User: A tryptophan on one of the target's helices sits amid several binder side chains at this site. The target is the protein serine/threonine phosphatase PrpC from Hyalangium, and the binder is an 84-residue minibinder.

Target sequence: MGQQRDDNERTELAVNPLYMMEGMDALKASSLFGQLSGTEIKKLFQTAERRPFQDGEQLLGEGDLLDAFWVVVTGRVEITKGGSSSEQGPSTFFGDRALVATAPARMTCRAVSDGEALRFTRAHLVKLSREQPNLGVKMLWALLENAYRSQDADAED

Starting binder sequence: LSREERIERMPPTKSNLKFLWAFVKFADEAYQEHPNLSADEIFEIVMEKMREALEGDEEHLELLEDLRPVFRNYIRILVEEFRK

The predicted pose of the binder on its target:
Amino acid sequence: MGQQRDDNERTELAVNPLYMMEGMDALKASSLFGQLSGTEIKKLFQTAERRPFQDGEQLLGEGDLLDAFWVVVTGRVEITKGGSSSEQGPSTFFGDRALVATAPARMTCRAVSDGEALRFTRAHLVKLSREQPNLGVKMLWALLENAYRSQDADAED
Amino acid sequence: LSREERIERMPPTKSNLKFLWAFVKFADEAYQEHPNLSADEIFEIVMEKMREALEGDEEHLELLEDLRPVFRNYIRILVEEFRK
């Protein structure tokens, strides 16, 4: 009963197939992971840290040191960048630049409902790459490609 | 080639996955073979092995150098967080 959240998450996944389906659907629908198979999406879901959030909670602030990227599974968030805000739901990702640079966050993410996200640290990706190299390198490639595309879109020549 | 042009030339292909697979493999091998070397020393060993493996592959040699900070962070985490 007093187990860590990670133990509860695994137990809930074993007895709560709806949550696992929602998490896998959010990962699959994310534009980052369109190349992953269903088996690969499941393993990615099992690798991630489950991170619940409450209405009004700030998940990431502009200027924060990025150490992970996030995918929203349930609930809604507001992302503010450059003075513009948009409300977004499941499959939204942010913080993906954590893997390509040690740089401050360029946006703020605040929950506008209760919900849950999946959180992927650099250490999670290194461990995955060592244990399941084929999936790990697909993950690394997807994140690098997205980060380079975003960096070039923001930068002038 | 500009950075933008190099990115447009990097579709998710088997060649790009093999490039990353080689890095992950060399990093794990060097990490295991050199338990007392620093992350920086292991990083330079891995980069040299990558350059040798990529001989003649100018596109991936350029990508290797572009990704040095990413690869350094990967090896730092491998050495400093998993070796203990």

How do they fit together?

Advisor: The structures and binding outcomes here all come from computational prediction, with nothing measured. That tryptophan, the target's Trp141, meets binder Met10, Pro12, Asn16, Leu20 and Leu63. The binder's fourth helix runs from target Tyr148 and Leu144 across to Val126 and Arg130. Each variant carries substitutions in the binder and is compared with the parent sequence, meaning the best design so far.

User: What happens with glutamine in place of Pro12 and phenylalanine in place of Tyr74?

Advisor: The pair is predicted to impair binding severely. In the parent sequence, Pro12 lies in a loop against target Gln35 and Trp141, while Tyr74, on the fourth helix, meets target Val126, Ser129 and Leu140. The variant has no reliable bound arrangement. Losing either proline's rigidity or tyrosine's hydroxyl could be responsible.

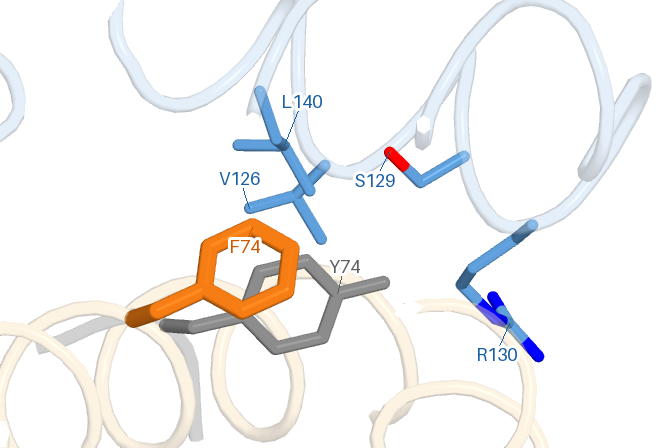
Phenylalanine (orange) in place of binder Tyr74 (gray), with target Val126, Ser129, Arg130 and Leu140 (blue). Throughout, dashed lines are the polar contacts of just the one model drawn; the text goes by what most predictions agree on, which may be fewer bonds.

User: And tyrosine in place of Phe82?

Advisor: This is predicted to diminish binding. Phe82, near the end of the fourth helix, rests on target Ala123, Val126 and Lys127. Tyrosine adds only a hydroxyl, but this variant's placement is too uncertain to show why it fares worse.

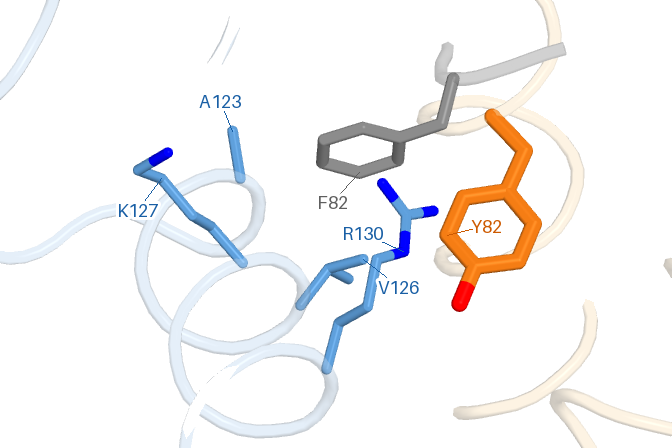
Tyrosine in place of binder Phe82, with target Ala123, Val126, Lys127 and Arg130.

User: What if leucine in place of Ile7 accompanies tyrosine in place of Phe82?

Advisor: That combination is also predicted to be damaging. Ile7, on the first helix, touches target Tyr148 in the parent sequence, and neither new side chain can be placed reliably. Since the tyrosine alone is already unfavorable, leucine's effect is unclear.

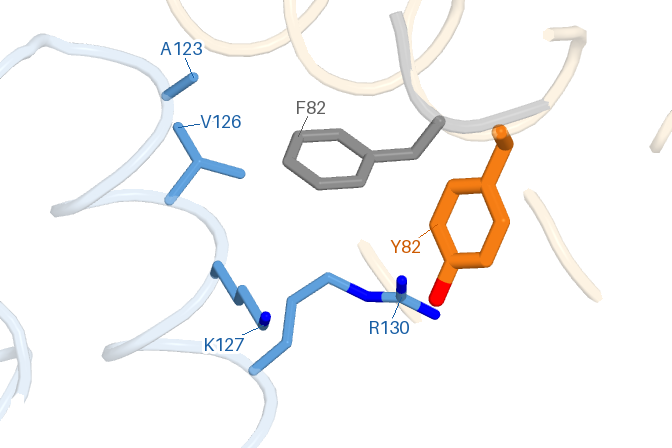
Tyrosine in place of binder Phe82, beside target Ala123, Val126, Lys127 and Arg130.

User: How about aspartate in place of Pro12 with methionine in place of Ile77?

Advisor: Together they are predicted to diminish binding sharply. Ile77, on the fourth helix, normally lies against target Arg122 and Val126, but no dependable complex emerges here. A charge near target Trp141 may be costly, as may the more flexible methionine.

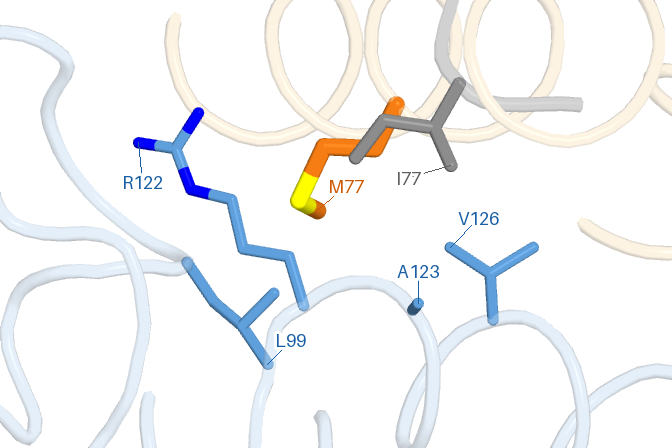
Methionine in place of binder Ile77, with target Leu99, Arg122, Ala123 and Val126.

User: And isoleucine in place of Pro12 with asparagine in place of Leu78?

Advisor: This variant is predicted to be very damaging, and its contacts are uncertain. Leu78, on the fourth helix, covers target Val126 and Arg130, a role that polar asparagine may fill poorly. All three variants lacking Pro12 fare badly, suggesting that the loop needs proline, although each carries a second substitution.

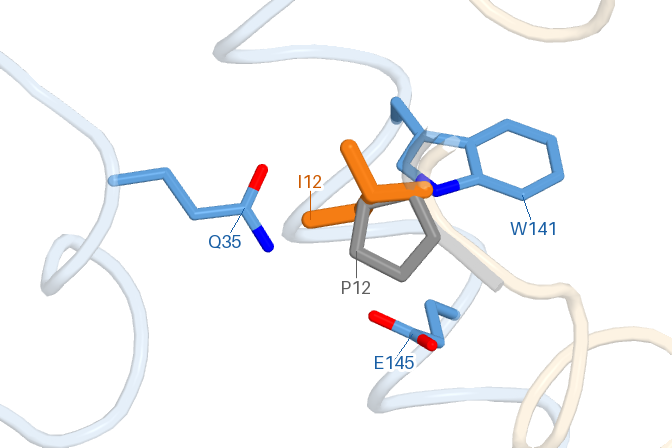
Isoleucine in place of binder Pro12, with target Gln35, Trp141 and Glu145.

User: What does glycine in place of Tyr74 do?

Advisor: It is predicted to impair binding greatly, leaving no trustworthy fit. Glycine removes the ring that meets target Val126, Ser129 and Leu140, and it probably loosens the helix too. The starting design remains the parent sequence.

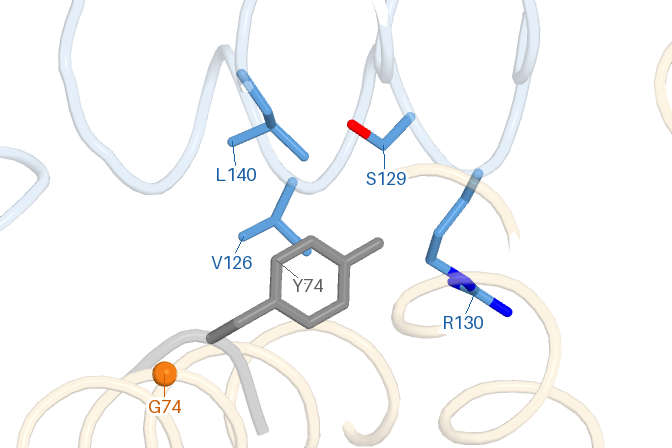
Glycine in place of binder Tyr74, with target Val126, Ser129, Arg130 and Leu140.

User: What about asparagine in place of Gln32 and tyrosine in place of Val70?

Advisor: These are predicted to improve binding, and both enter the parent sequence. On the fourth helix, Val70 touches target Val100 and Leu144. Tyrosine keeps those contacts, reaches target Tyr148 and hydrogen bonds to Gln151. Nearby, binder Arg6 gains contact with target Tyr148, while binder Ile7 shifts to target Arg149. Position 32, on the second helix, only grazes target Arg130 with either side chain, so the tyrosine is the likelier contributor, though no variant isolates it.

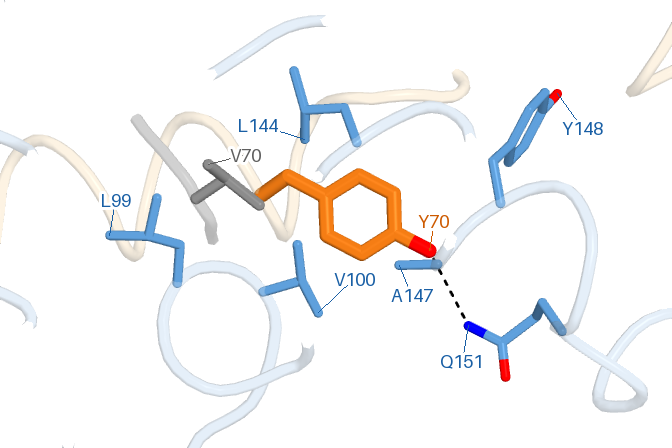
Tyrosine in place of binder Val70, with target Leu99, Val100, Leu144, Ala147, Tyr148 and Gln151.

User: How does leucine in place of Phe19 fare?

Advisor: The substitution is predicted to diminish binding. Phe19, on the second helix, just brushes target Trp141, whereas leucine makes no lasting contact. Binder Arg6 also loses its packing against target Tyr148, and binder Met10 against target Glu145, so the larger ring may help position other interface residues.

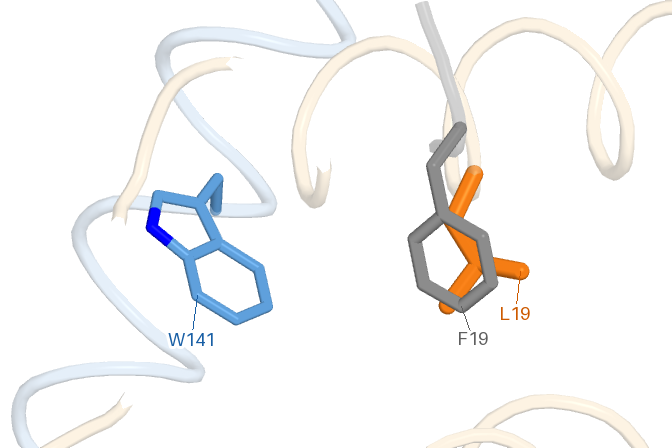
Leucine in place of binder Phe19, with target Trp141.

User: And isoleucine in place of Arg6?

Advisor: That is predicted to be highly damaging. From the first helix, Arg6 lies along target Tyr148 and Gln151 and hydrogen bonds to the latter's backbone. With isoleucine, which is shorter, branched and nonpolar, the binder has no well-defined position on the target.

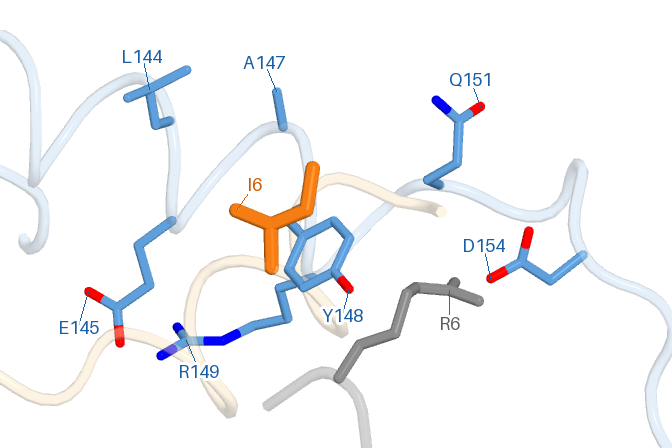
Isoleucine in place of binder Arg6, with target residues including Tyr148, Arg149, Gln151 and Asp154.

User: What about proline in place of Arg6?

Advisor: Proline is predicted to be tolerated, with binding about unchanged, and the parent sequence keeps arginine. Proline has no persistent contact with the target, so losing arginine's contacts cannot by itself explain the isoleucine result. Something particular to isoleucine, perhaps its shape, seems to be the problem.

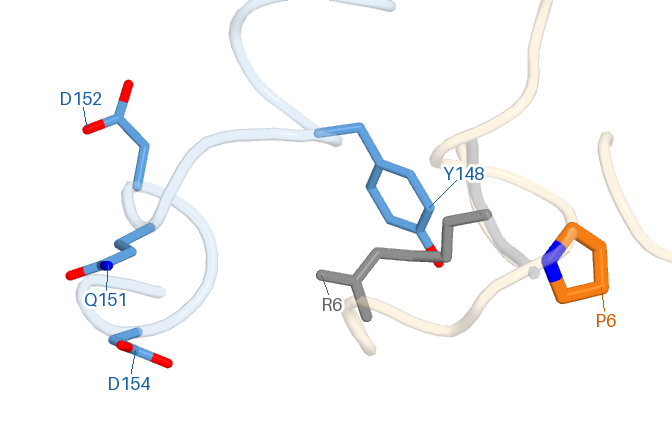
Proline in place of binder Arg6, with target Tyr148, Gln151, Asp152 and Asp154.

User: And proline in place of Leu17?

Advisor: Here proline is predicted to impair binding severely. Leu17 sits against target Val137 and Trp141, and the variant yields no convincing complex. Proline lacks both leucine's reach and a backbone hydrogen bond donor, so it may distort the second helix where it meets the target.

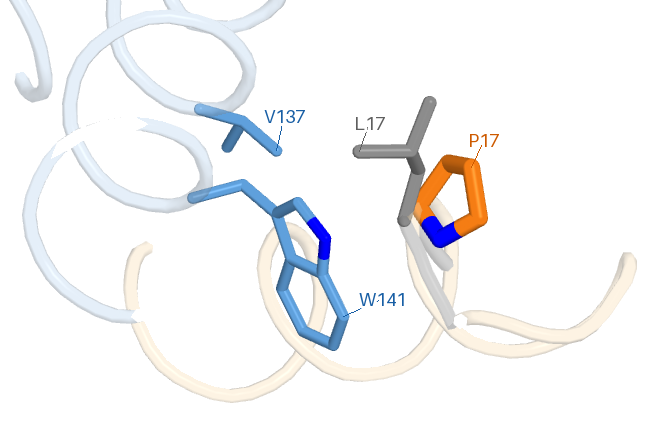
Proline in place of binder Leu17, with target Val137 and Trp141.

User: What does tyrosine in place of Phe82 do in the current parent sequence?

Advisor: It is now predicted to boost binding greatly, and it is carried forward. The ring stays on target Val126 but trades Lys127 for Arg130, with which it forms a hydrogen bond. Elsewhere, binder Phe19 settles against target Trp141, binder Asn73 hydrogen bonds to the backbone of target Val100, and binder Glu81 meets target Arg122. The same substitution is unfavorable in the starting design, so its value apparently depends on Tyr70, Asn32 or both, perhaps through how the fourth helix sits.

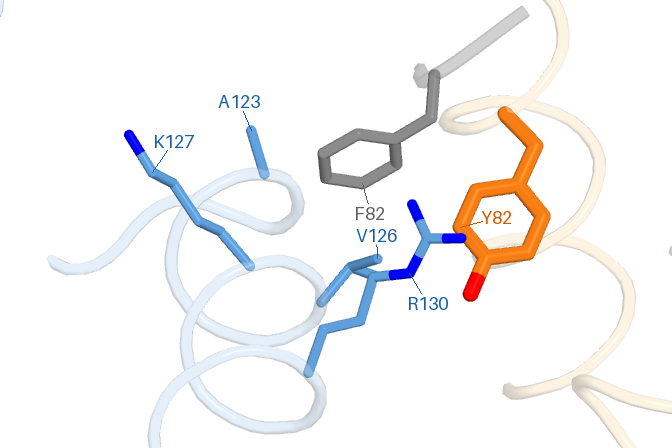
Tyrosine in place of binder Phe82, near target Ala123, Val126, Lys127 and Arg130.

User: How about glycine in place of Trp21?

Advisor: The substitution is predicted to be tolerated, with no clear change, so tryptophan stays. Trp21, on the second helix, leans on target Val137, which glycine scarcely reaches. Despite the ring's size, that contact seems to contribute little.

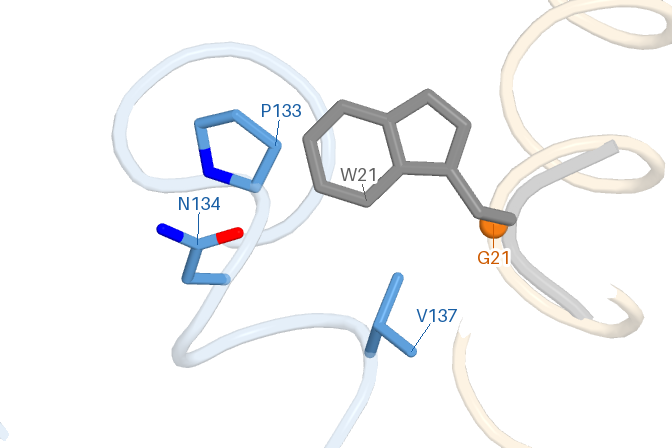
Glycine in place of binder Trp21, with target Pro133, Asn134 and Val137.

User: And isoleucine in place of Tyr31?

Advisor: This is predicted to be advantageous, and it joins the parent sequence. Neither side chain at this second-helix position touches the target consistently, so direct contacts do not explain the gain. Binder Leu78 gains contact with target Val126, hinting at an indirect adjustment. Binder Tyr82 loses its hydrogen bond to target Arg130, suggesting that this bond is dispensable.

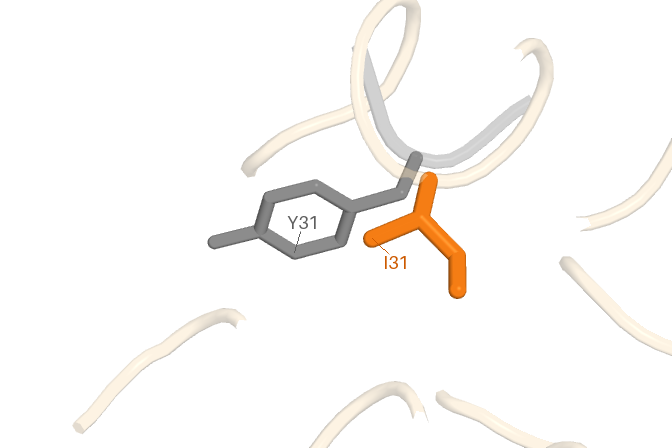
Isoleucine in place of binder Tyr31, with no target residue close enough to be drawn.

User: What about alanine in place of Leu20 with aspartate in place of Tyr70?

Advisor: The pair is predicted to diminish binding drastically, and the new contacts cannot be assigned. Leu20, on the second helix, nestles among target Val137, Leu140, Trp141 and Leu144. Tyr70 covers target Val100, Leu144, Ala147 and Tyr148 and hydrogen bonds to the Ala147 backbone. Alanine probably leaves a cavity, and aspartate brings charge to a largely nonpolar patch, but their effects cannot be separated.

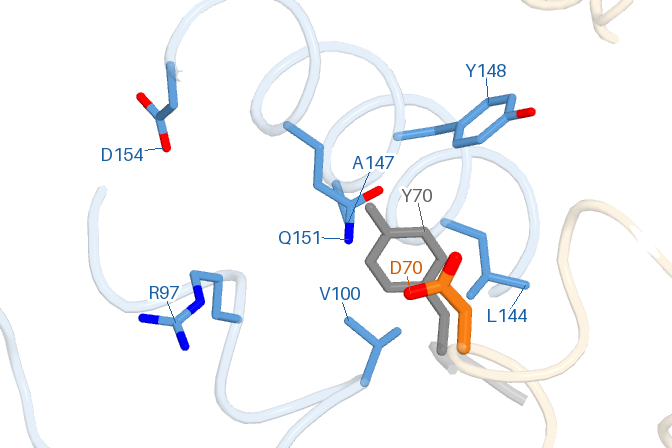
Aspartate in place of binder Tyr70, with target residues including Val100, Leu144, Ala147 and Tyr148.

User: Which design ranks highest overall?

Advisor: The variant combining Ile31, Asn32, Tyr70 and Tyr82 does. It has a confidently modelled interface and is predicted to bind far better than the starting design.

Final binder sequence: LSREERIERMPPTKSNLKFLWAFVKFADEAINEHPNLSADEIFEIVMEKMREALEGDEEHLELLEDLRPYFRNYIRILVEEYRK

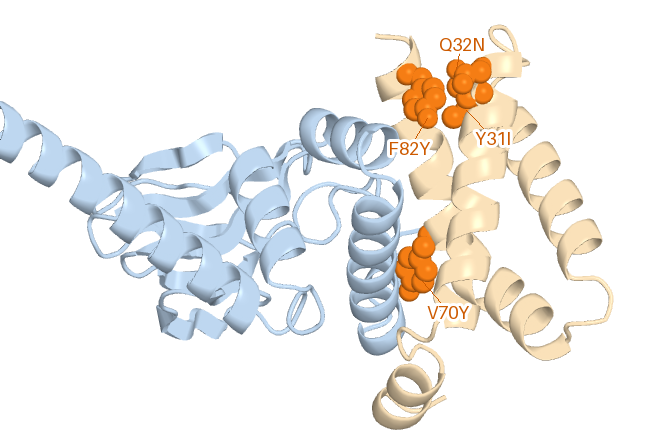
The whole final complex, with the target pale blue, the binder pale orange and side chains that differ from the start as orange spheres.

User: So what does this target want from a binder?

Advisor: The predictions favor nonpolar coverage of the target helix running from Val137 through Trp141 to Tyr148. Binder Met10, Leu17, Phe19 and Leu20 supply much of it, with Pro12 in the adjoining loop. Along the binder's fourth helix, they favor large side chains: Tyr70 across target Val100, Leu144 and Tyr148, Tyr74 on target Leu140, and Leu78 on target Val126. Tyrosine at binder position 82 suits target Val126 and Arg130, but only in the variants carrying Tyr70 and Asn32. Away from the interface, isoleucine is preferred to tyrosine at binder position 31.

Within the binder, the predictions argue against proline at 17, glycine at 74, leucine at 19 and isoleucine at 6. Paired substitutions also caution, less conclusively, against replacing Pro12, shrinking Leu20, or putting small polar or charged side chains at 70 and 78.